The target is human microfibril-associated glycoprotein 4.

Target sequence: VSGIRGDALERFCLQQPLDCDDIYAQGYQSDGVYLIYPSGPSVPVPVFCDMTTEGGKWTVFQKRFNGSVSFFRGWNDYKLGFGRADGEYWLGLQNMHLLTLKQKYELRVDLEDFENNTAYAKYADFSISPNAVSAEEDGYTLFVAGFEDGGAGDSLSYHSGQKFSTFDRDQDLFVQNCAALSSGAFWFRSCHFANLNGFYLGGSHLSYANGINWAQWKGFYYSLKRTEMKIRRA

Starting binder sequence: MTRERKEAYNKDYMKFWNKNKDKGVDDVTEEDKEELRKILKKHGLDQYEPEPFMPEGLLFFKYYPK

Predicted structure:
Amino acid sequence: VSGIRGDALERFCLQQPLDCDDIYAQGYQSDGVYLIYPSGPSVPVPVFCDMTTEGGKWTVFQKRFNGSVSFFRGWNDYKLGFGRADGEYWLGLQNMHLLTLKQKYELRVDLEDFENNTAYAKYADFSISPNAVSAEEDGYTLFVAGFEDGGAGDSLSYHSGQKFSTFDRDQDLFVQNCAALSSGAFWFRSCHFANLNGFYLGGSHLSYANGINWAQWKGFYYSLKRTEMKIRRA
Amino acid sequence: MTRERKEAYNKDYMKFWNKNKDKGVDDVTEEDKEELRKILKKHGLDQYEPEPFMPEGLLFFKYYPK
């Protein structure tokens, strides 16, 4: 035990990285899929690490780019995660909660339209149910603050303080089921300005606000080509 | 609406939804709609008329002003 000092403790921590910051610290500086340990020892979770954008170290928790994975899914899928880290995926609300319980994070949202224009939004503070004994009973409540405009405008601060909703667990503040109306799942209020888990409708659409929408950038009638929601230690 | 009002409404609505969620739009009867109208009235939402719709195979209702 006395021979286990900062060096040995450092090696132990690097054997079970918490997030992509730890992966980067291990010397892995390429974009790709890595194993992280949000729940602690021996519970690996595959994640996509963006090691390129703005200096890298981003743990991606949501990716859309071709519509191959259905995002109109129920509570259990959003709690635990779905899809594959090398494709379209959602990391899982419980994993996100555990990360934000253990470290302080900033959020970046990267958006791309079908004309290859890009924009982003950043939030200096991001957490999920930080003060809850049971995050699931708290509804995996979103907290974001400190908006920085990367051309996308702010479609997410509206959602701060809201519980997460799926079609089978309606926790929004609207008279109707926002998840059903918006064809997805999100921290809905009445209902959204951001609907990044909506239907992959491939650009302009006639249906109201049920695509992959970021209202302050492309409005409620345009479904985006690519989205990534990602966090980094702040 | 307040979170308290939403939760009270959801208790009644979820019973109704679980009973009906596997129906098609054409299988929704006027009796089914009237049951939902009574729930809406109980919770101060009777200014709305319910209309069924099916995003990806489950029955839900949109609410339109009367």
């Amino acid at each position: 035990v006395s021979g286990i000092r900062g060096d040995a403790l450092e090696r132990f921590c690097l054997q079970q990285p918490l997030d992509c910051d730890d992966i980067y610290a291990q010397g892995y500086q390429s974009d790709g899929v890595y194993l992280i340990y949000p729940s602690g020892p021996s519970v690996p979770v595959p994640v996509f690490c963006d090691m390129t954008t703005e200096g890298g170290k981003w743990t991606v928790f949501q990716k859309r780019f071709n519509g191959s994975v259905s995002f109109f899914r129920g509570w259990n899928d959003y709690k635990l995660g779905f899809g594959r880290a090398d494709g379209e995926y959602w990391l899982g609300l419980q994993n996100m909660h555990l990360l934000t319980l253990k470290q302080k994070y900033e959020l970046r949202v990267d958006l791309e339209d079908f004309e290859n224009n890009t924009a982003y939004a950043k939030y200096a503070d991001f957490s999920i149910s930080p003060n809850a004994v049971s995050a699931e009973e708290d509804g995996y409540t979103l907290f974001v603050a400190g908006f920085e405009d990367g051309g996308a405008g702010d479609s997410l601060s509206y959602h701060s303080g809201q519980k997460f909703s799926t079609f089978d667990r309606d926790q929004d503040l609207f008279v109707q089921n926002c998840a059903a109306l918006s064809s997805g799942a999100f921290w809905f209020r009445s209902c959204h300005f951001a609907n990044l888990n909506g239907f992959y409708l491939g650009g302009s659409h006639l249906s109201y606000a049920n695509g992959i929408n970021w209202a302050q950038w492309k409005g409620f009638y345009y479904s985006l080509k690519r989205t990534e929601m990602k966090i980094r230690r702040a | 609406m307040t979170r308290e009002r939403k939760e009270a409404y959801n208790k009644d609505y979820m019973k109704f939804w679980n009973k009906n969620k596997d129906k098609g739009v054409d299988d929704v009867t006027e009796e089914d709609k009237e049951e939902l109208r009574k729930i809406l009235k109980k919770h101060g939402l009777d200014q709305y008329e319910p209309e069924p719709f099916m995003p990806e195979g489950l029955l839900f209702f949109k609410y339109y002003p009367k």

All structures and binding effects described here are computed, not measured.

## Variant 1

Binder K15, in the first helix, makes no steady target contact. Does K15→E leave predicted binding unchanged?

Prediction: Yes, essentially unchanged. E15 also stays clear of the target, which probably explains why reversing the charge matters little. The starting design remains the running best.

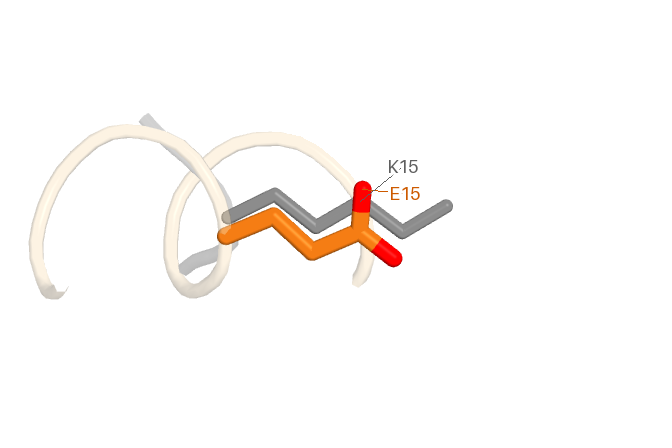
K15→E, with no target residue near enough to draw; close-ups show old side chains gray, new ones orange and target residues blue. Each close-up shows one of several predicted models, with close polar atoms joined by dashes; the discussion ignores those that don't recur across predictions.

## Variant 2

In the binder's second strand, K62 rests on target L181, while Y63 contacts target V175 and Q176 and hydrogen-bonds to Q176 through its own backbone. Would K62→H/Y63→T be expected to raise or lower binding?

Prediction: Lower it sharply, most likely, so the pair is dropped. No reliable bound arrangement emerges. The shorter side chains may pack poorly here, but neither can be blamed individually.

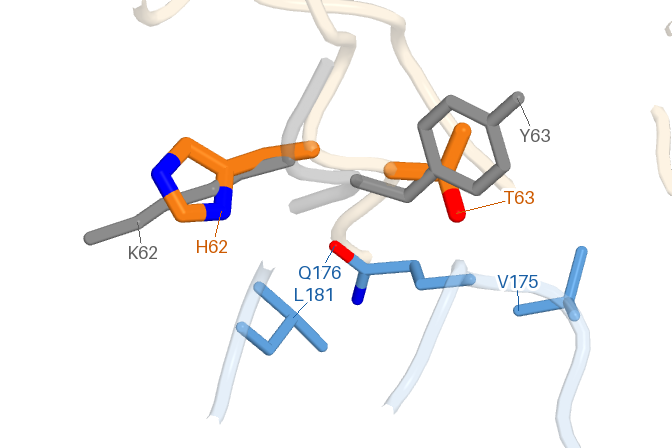
K62→H/Y63→T beside target V175, Q176 and L181.

## Variant 3

Binder F53, in the first strand, covers target A180 and L181, and binder K62 shares the L181 contact. Which way is F53→I/K62→S predicted to shift affinity?

Prediction: Downward; affinity likely drops steeply, and the running best stands. The binder cannot be placed with confidence. Shrinking both side chains may uncover the hydrophobic patch around target L181.

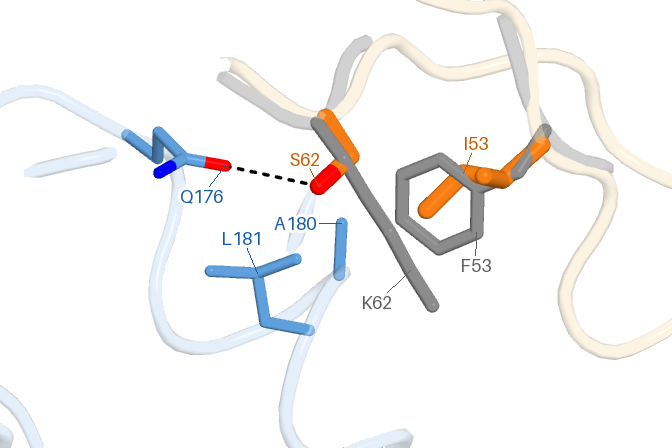
F53→I/K62→S beside target Q176, A180 and L181.

## Variant 4

In the binder's first helix, Y9 grazes target V175 and K19 has no lasting target contact. Should I expect a better binder from ordering Y9→L/K19→R?

Prediction: Yes, a slightly better one, and both mutations are carried forward. L9 still only brushes V175 and R19 finds no partner, so the contacts do not explain the gain.

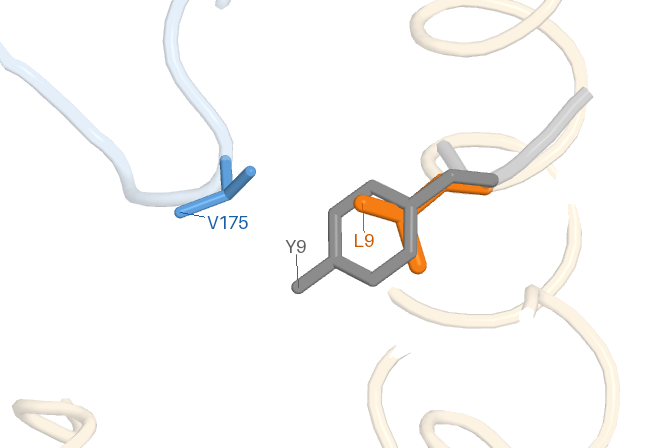
Y9→L beside target V175.

## Variant 5

Binder E7, also in the first helix, only just reaches target K163. Frankly, is E7→R bad news for predicted binding?

Prediction: No, modelled binding rises slightly, and R7 joins the running best. It has no steady target contact itself, but binder R3 gains a hydrogen bond to target Q162, and its positive charge no longer sits close to that of target K163. The benefit may therefore be indirect.

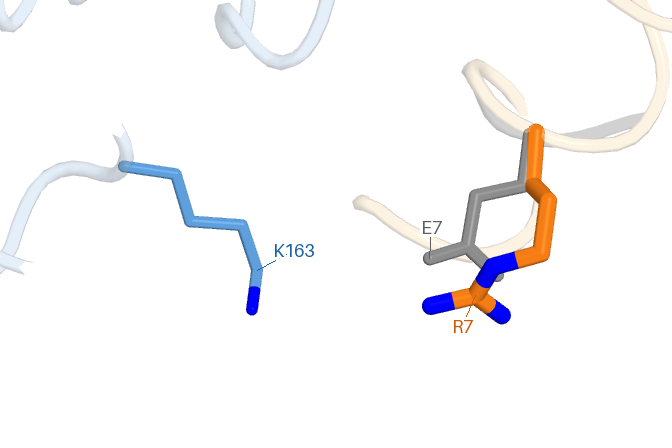
E7→R beside target K163.

## Variant 6

Binder loop residue E56 hydrogen-bonds to target S70 and lies against target F72 and F199. Binder Y63 contacts target V175 and Q176. Does E56→D/Y63→L leave computed binding unchanged?

Prediction: Yes, about the same, so neither is kept. D56 loses the hydrogen bond but still touches both rings. L63 preserves the packing and the backbone bond to Q176, suggesting that this position can do without an aromatic ring.

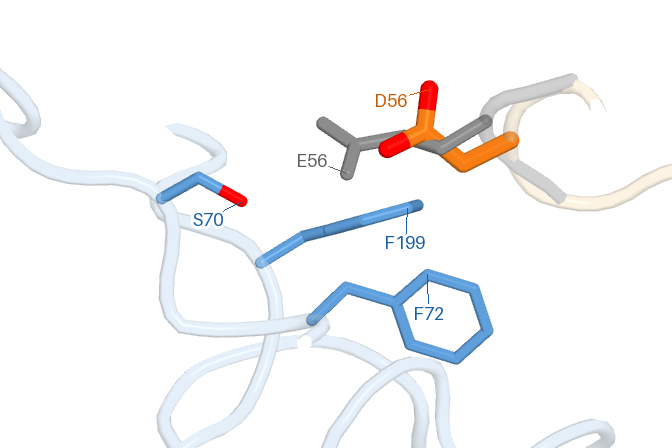
E56→D beside target S70, F72 and F199.

## Variant 7

Binder R3, in the first helix, leans on target K163 and L173 and hydrogen-bonds to target Q162 and the Q171 backbone. Binder F60, in the second strand, nestles against target F72, F167 and A180. Relative to the running best, would R3→T/F60→L be expected to raise or lower binding?

Prediction: Lower it, most likely, and the pair is discarded. T3 retains only K163, and L60 loses F167. Binder M1 and N10 also lose hydrogen bonds to the target backbone, although binder R7 gains one. Thinner hydrophobic packing on target L173 or F167 is a plausible cause.

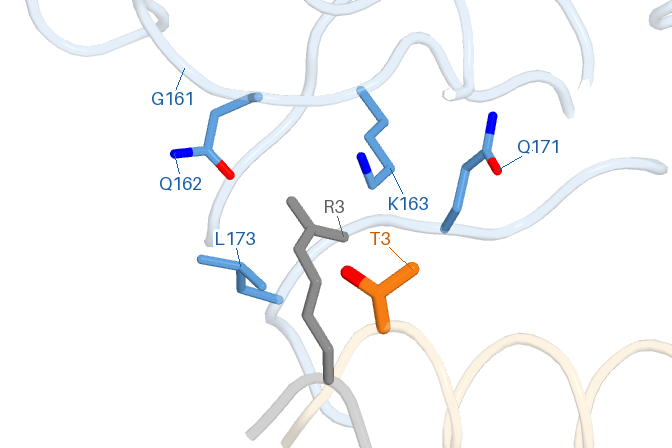
R3→T beside target Q162, K163, Q171 and L173.

## Variant 8

From the first helix, binder K6 forms salt bridges with target D170 and D172 and hydrogen-bonds to the target backbone at F174 and Q176. Binder W17 lies on target F167 and D168. In which direction is K6→N/W17→I predicted to move affinity?

Prediction: Downward; affinity likely falls a long way, so neither is kept. No dependable pose is found. Asparagine lacks lysine's charge and reach, and isoleucine lacks tryptophan's broad face; either loss could be responsible.

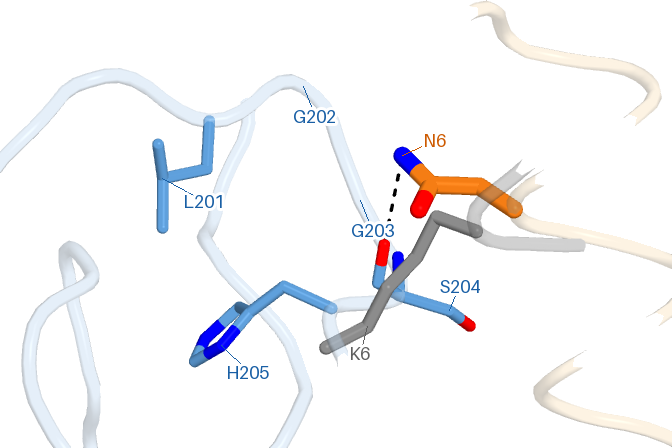
K6→N, with the earlier binder overlaid on the new pose, near target L201, G202, G203, S204 and H205.

## Variant 9

Binder N10, in the first helix, hydrogen-bonds to the backbone of target D170, while binder loop residue D22 has no steady target partner. Would ordering N10→S/D22→H be expected to give me a better binder?

Prediction: No, a far worse one, and the running best is retained. How this variant docks is uncertain. Serine may be too short to keep the backbone bond, though an effect of H22 on the binder's fold cannot be excluded.

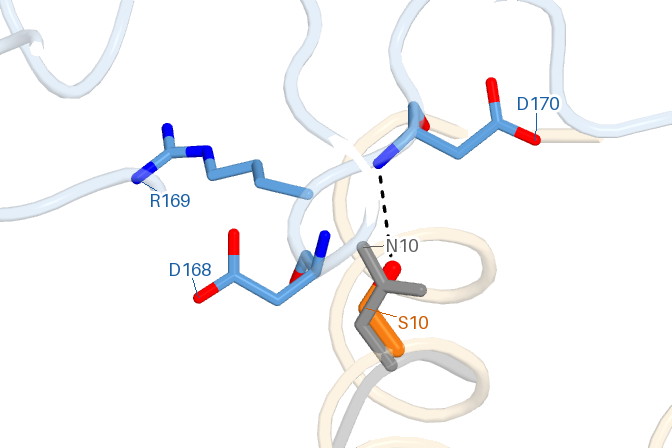
N10→S, with the earlier binder overlaid on the new pose, near target D168, R169 and D170.

## Variant 10

Binder L9 skims target V175, and binder P55, in the first strand, sits against target F72. Honestly, does L9→Y/P55→V spell trouble for predicted binding?

Prediction: No, good news: modelled binding rises, and this becomes the running best. The restored Y9 still hardly meets V175, whereas V55 reaches target F199 as well as F72. Added hydrophobic contact with these rings may explain the gain, but neither mutation is tested alone.

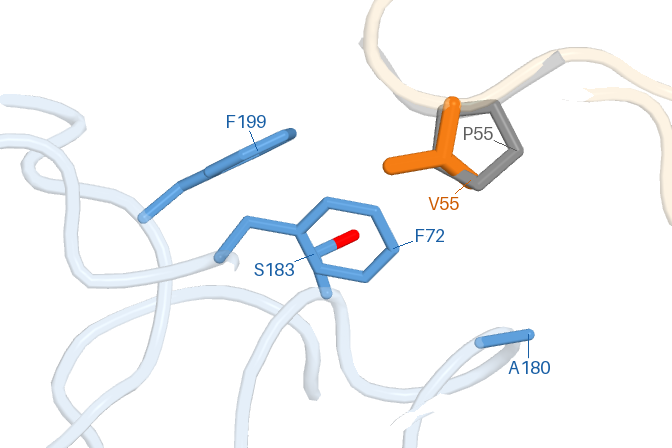
P55→V beside target F72, A180, S183 and F199.

## Variant 11

Binder K6 pairs with target D170 and D172 and bonds to the nearby target backbone. Binder F61, in the second strand, lightly brushes target Q176. Does K6→V/F61→N leave modelled binding unchanged?

Prediction: No, computed binding falls sharply, and the pair is dropped. No trustworthy pose remains. Valine can make neither salt bridges nor side-chain hydrogen bonds, which again points toward K6, although both of its replacements come with another mutation.

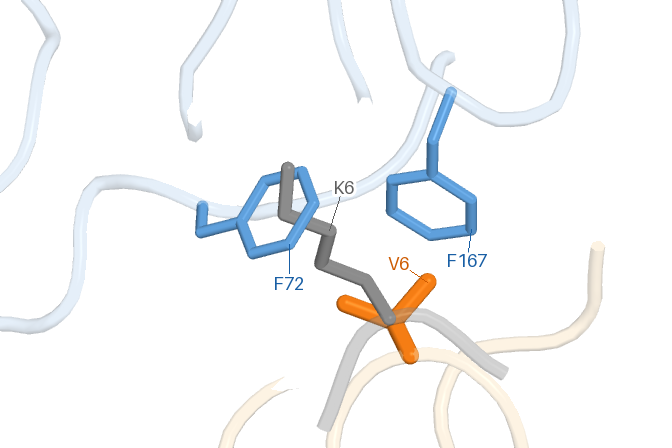
K6→V, with the earlier binder overlaid on the new pose, near target F72 and F167.

## Variant 12

Binder R3 still hydrogen-bonds to target Q162 and Q171 and rests against target K163 and L173. Would R3→H be expected to raise or lower binding?

Prediction: Neither; binding likely stays about level, and R3 is retained. H3 keeps the packing without the hydrogen bonds, while binder K6 and V55 add packing against target D170 and S183, respectively. The lost bonds seem dispensable or compensated.

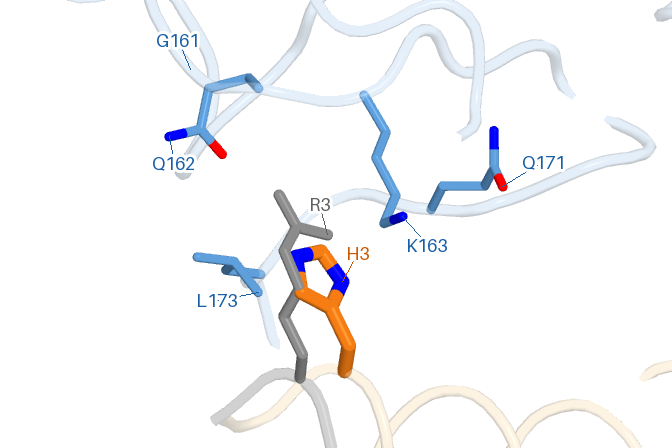
R3→H beside target Q162, K163, Q171 and L173.

## Variant 13

Binder N10 bonds to the backbone of target D170, and binder loop residue L45 presses on target V175. Which way is N10→R/L45→V predicted to shift affinity?

Prediction: Downward; affinity likely drops, so neither is adopted. R10 keeps the bond and adds packing on D170, and V45 still meets V175. These contacts leave the decline unexplained.

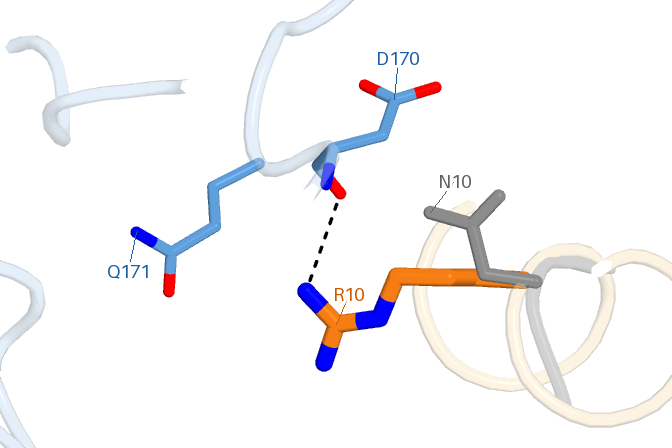
N10→R beside target D170 and Q171.

## Variant 14

Binder R3 spans target Q162, K163, Q171 and L173. Plainly put, is R3→Q bad news for predicted binding?

Prediction: No, it is neutral news, and the running best stays. Q3 touches only L173, and binder R7 comes near the like charge of target K163. Histidine and glutamine both keep the L173 contact that threonine loses, so it may be the useful one here. Alternatively, F60→L may account for the decline in variant 7.

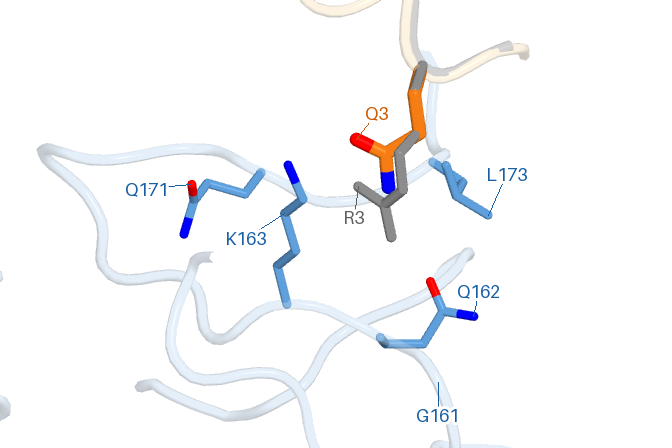
R3→Q beside target Q162, K163, Q171 and L173.

## What does this target want from a binder?

The best design overall is variant 10, which differs from the start by E7→R/K19→R/P55→V. It is predicted to bind far better than the starting design, with a confidently modelled interface.

Final binder sequence: MTRERKRAYNKDYMKFWNRNKDKGVDDVTEEDKEELRKILKKHGLDQYEPEPFMVEGLLFFKYYPK

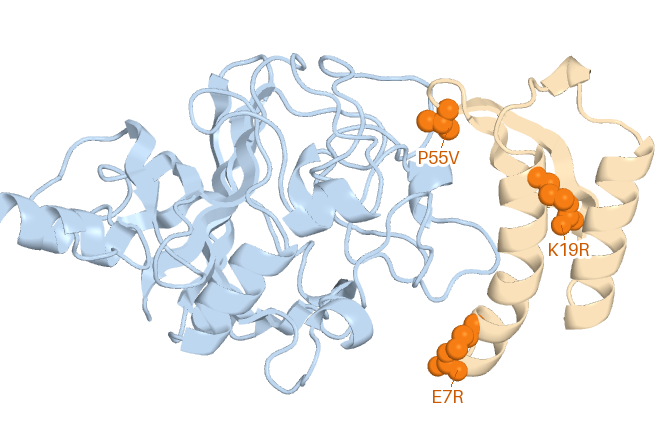
The final complex, with the target pale blue, the binder pale orange and side chains that differ from the start as orange spheres.

The predictions favor polar anchors along the target loop from D170 to Q176: a long, positive side chain at binder K6 for the two aspartates, and asparagine at binder position 10 for the backbone. Binder M1, L45, Y48 and Y63 surround target V175. Binder position 3 accepts arginine, histidine or glutamine, all of which touch target L173.

They also favor broad hydrophobic coverage, with binder V55 against target F72 and F199, binder W17, L58 and F60 against target F167, and binder F53 and the long chain of K62 against target L181. Aspartate at binder position 56 and leucine at 63 are tolerated together.

They argue against removing the charge of binder K6 or shortening binder N10, W17, F53, F60 or K62, though each of these warnings rests on paired mutations whose separate effects remain unknown.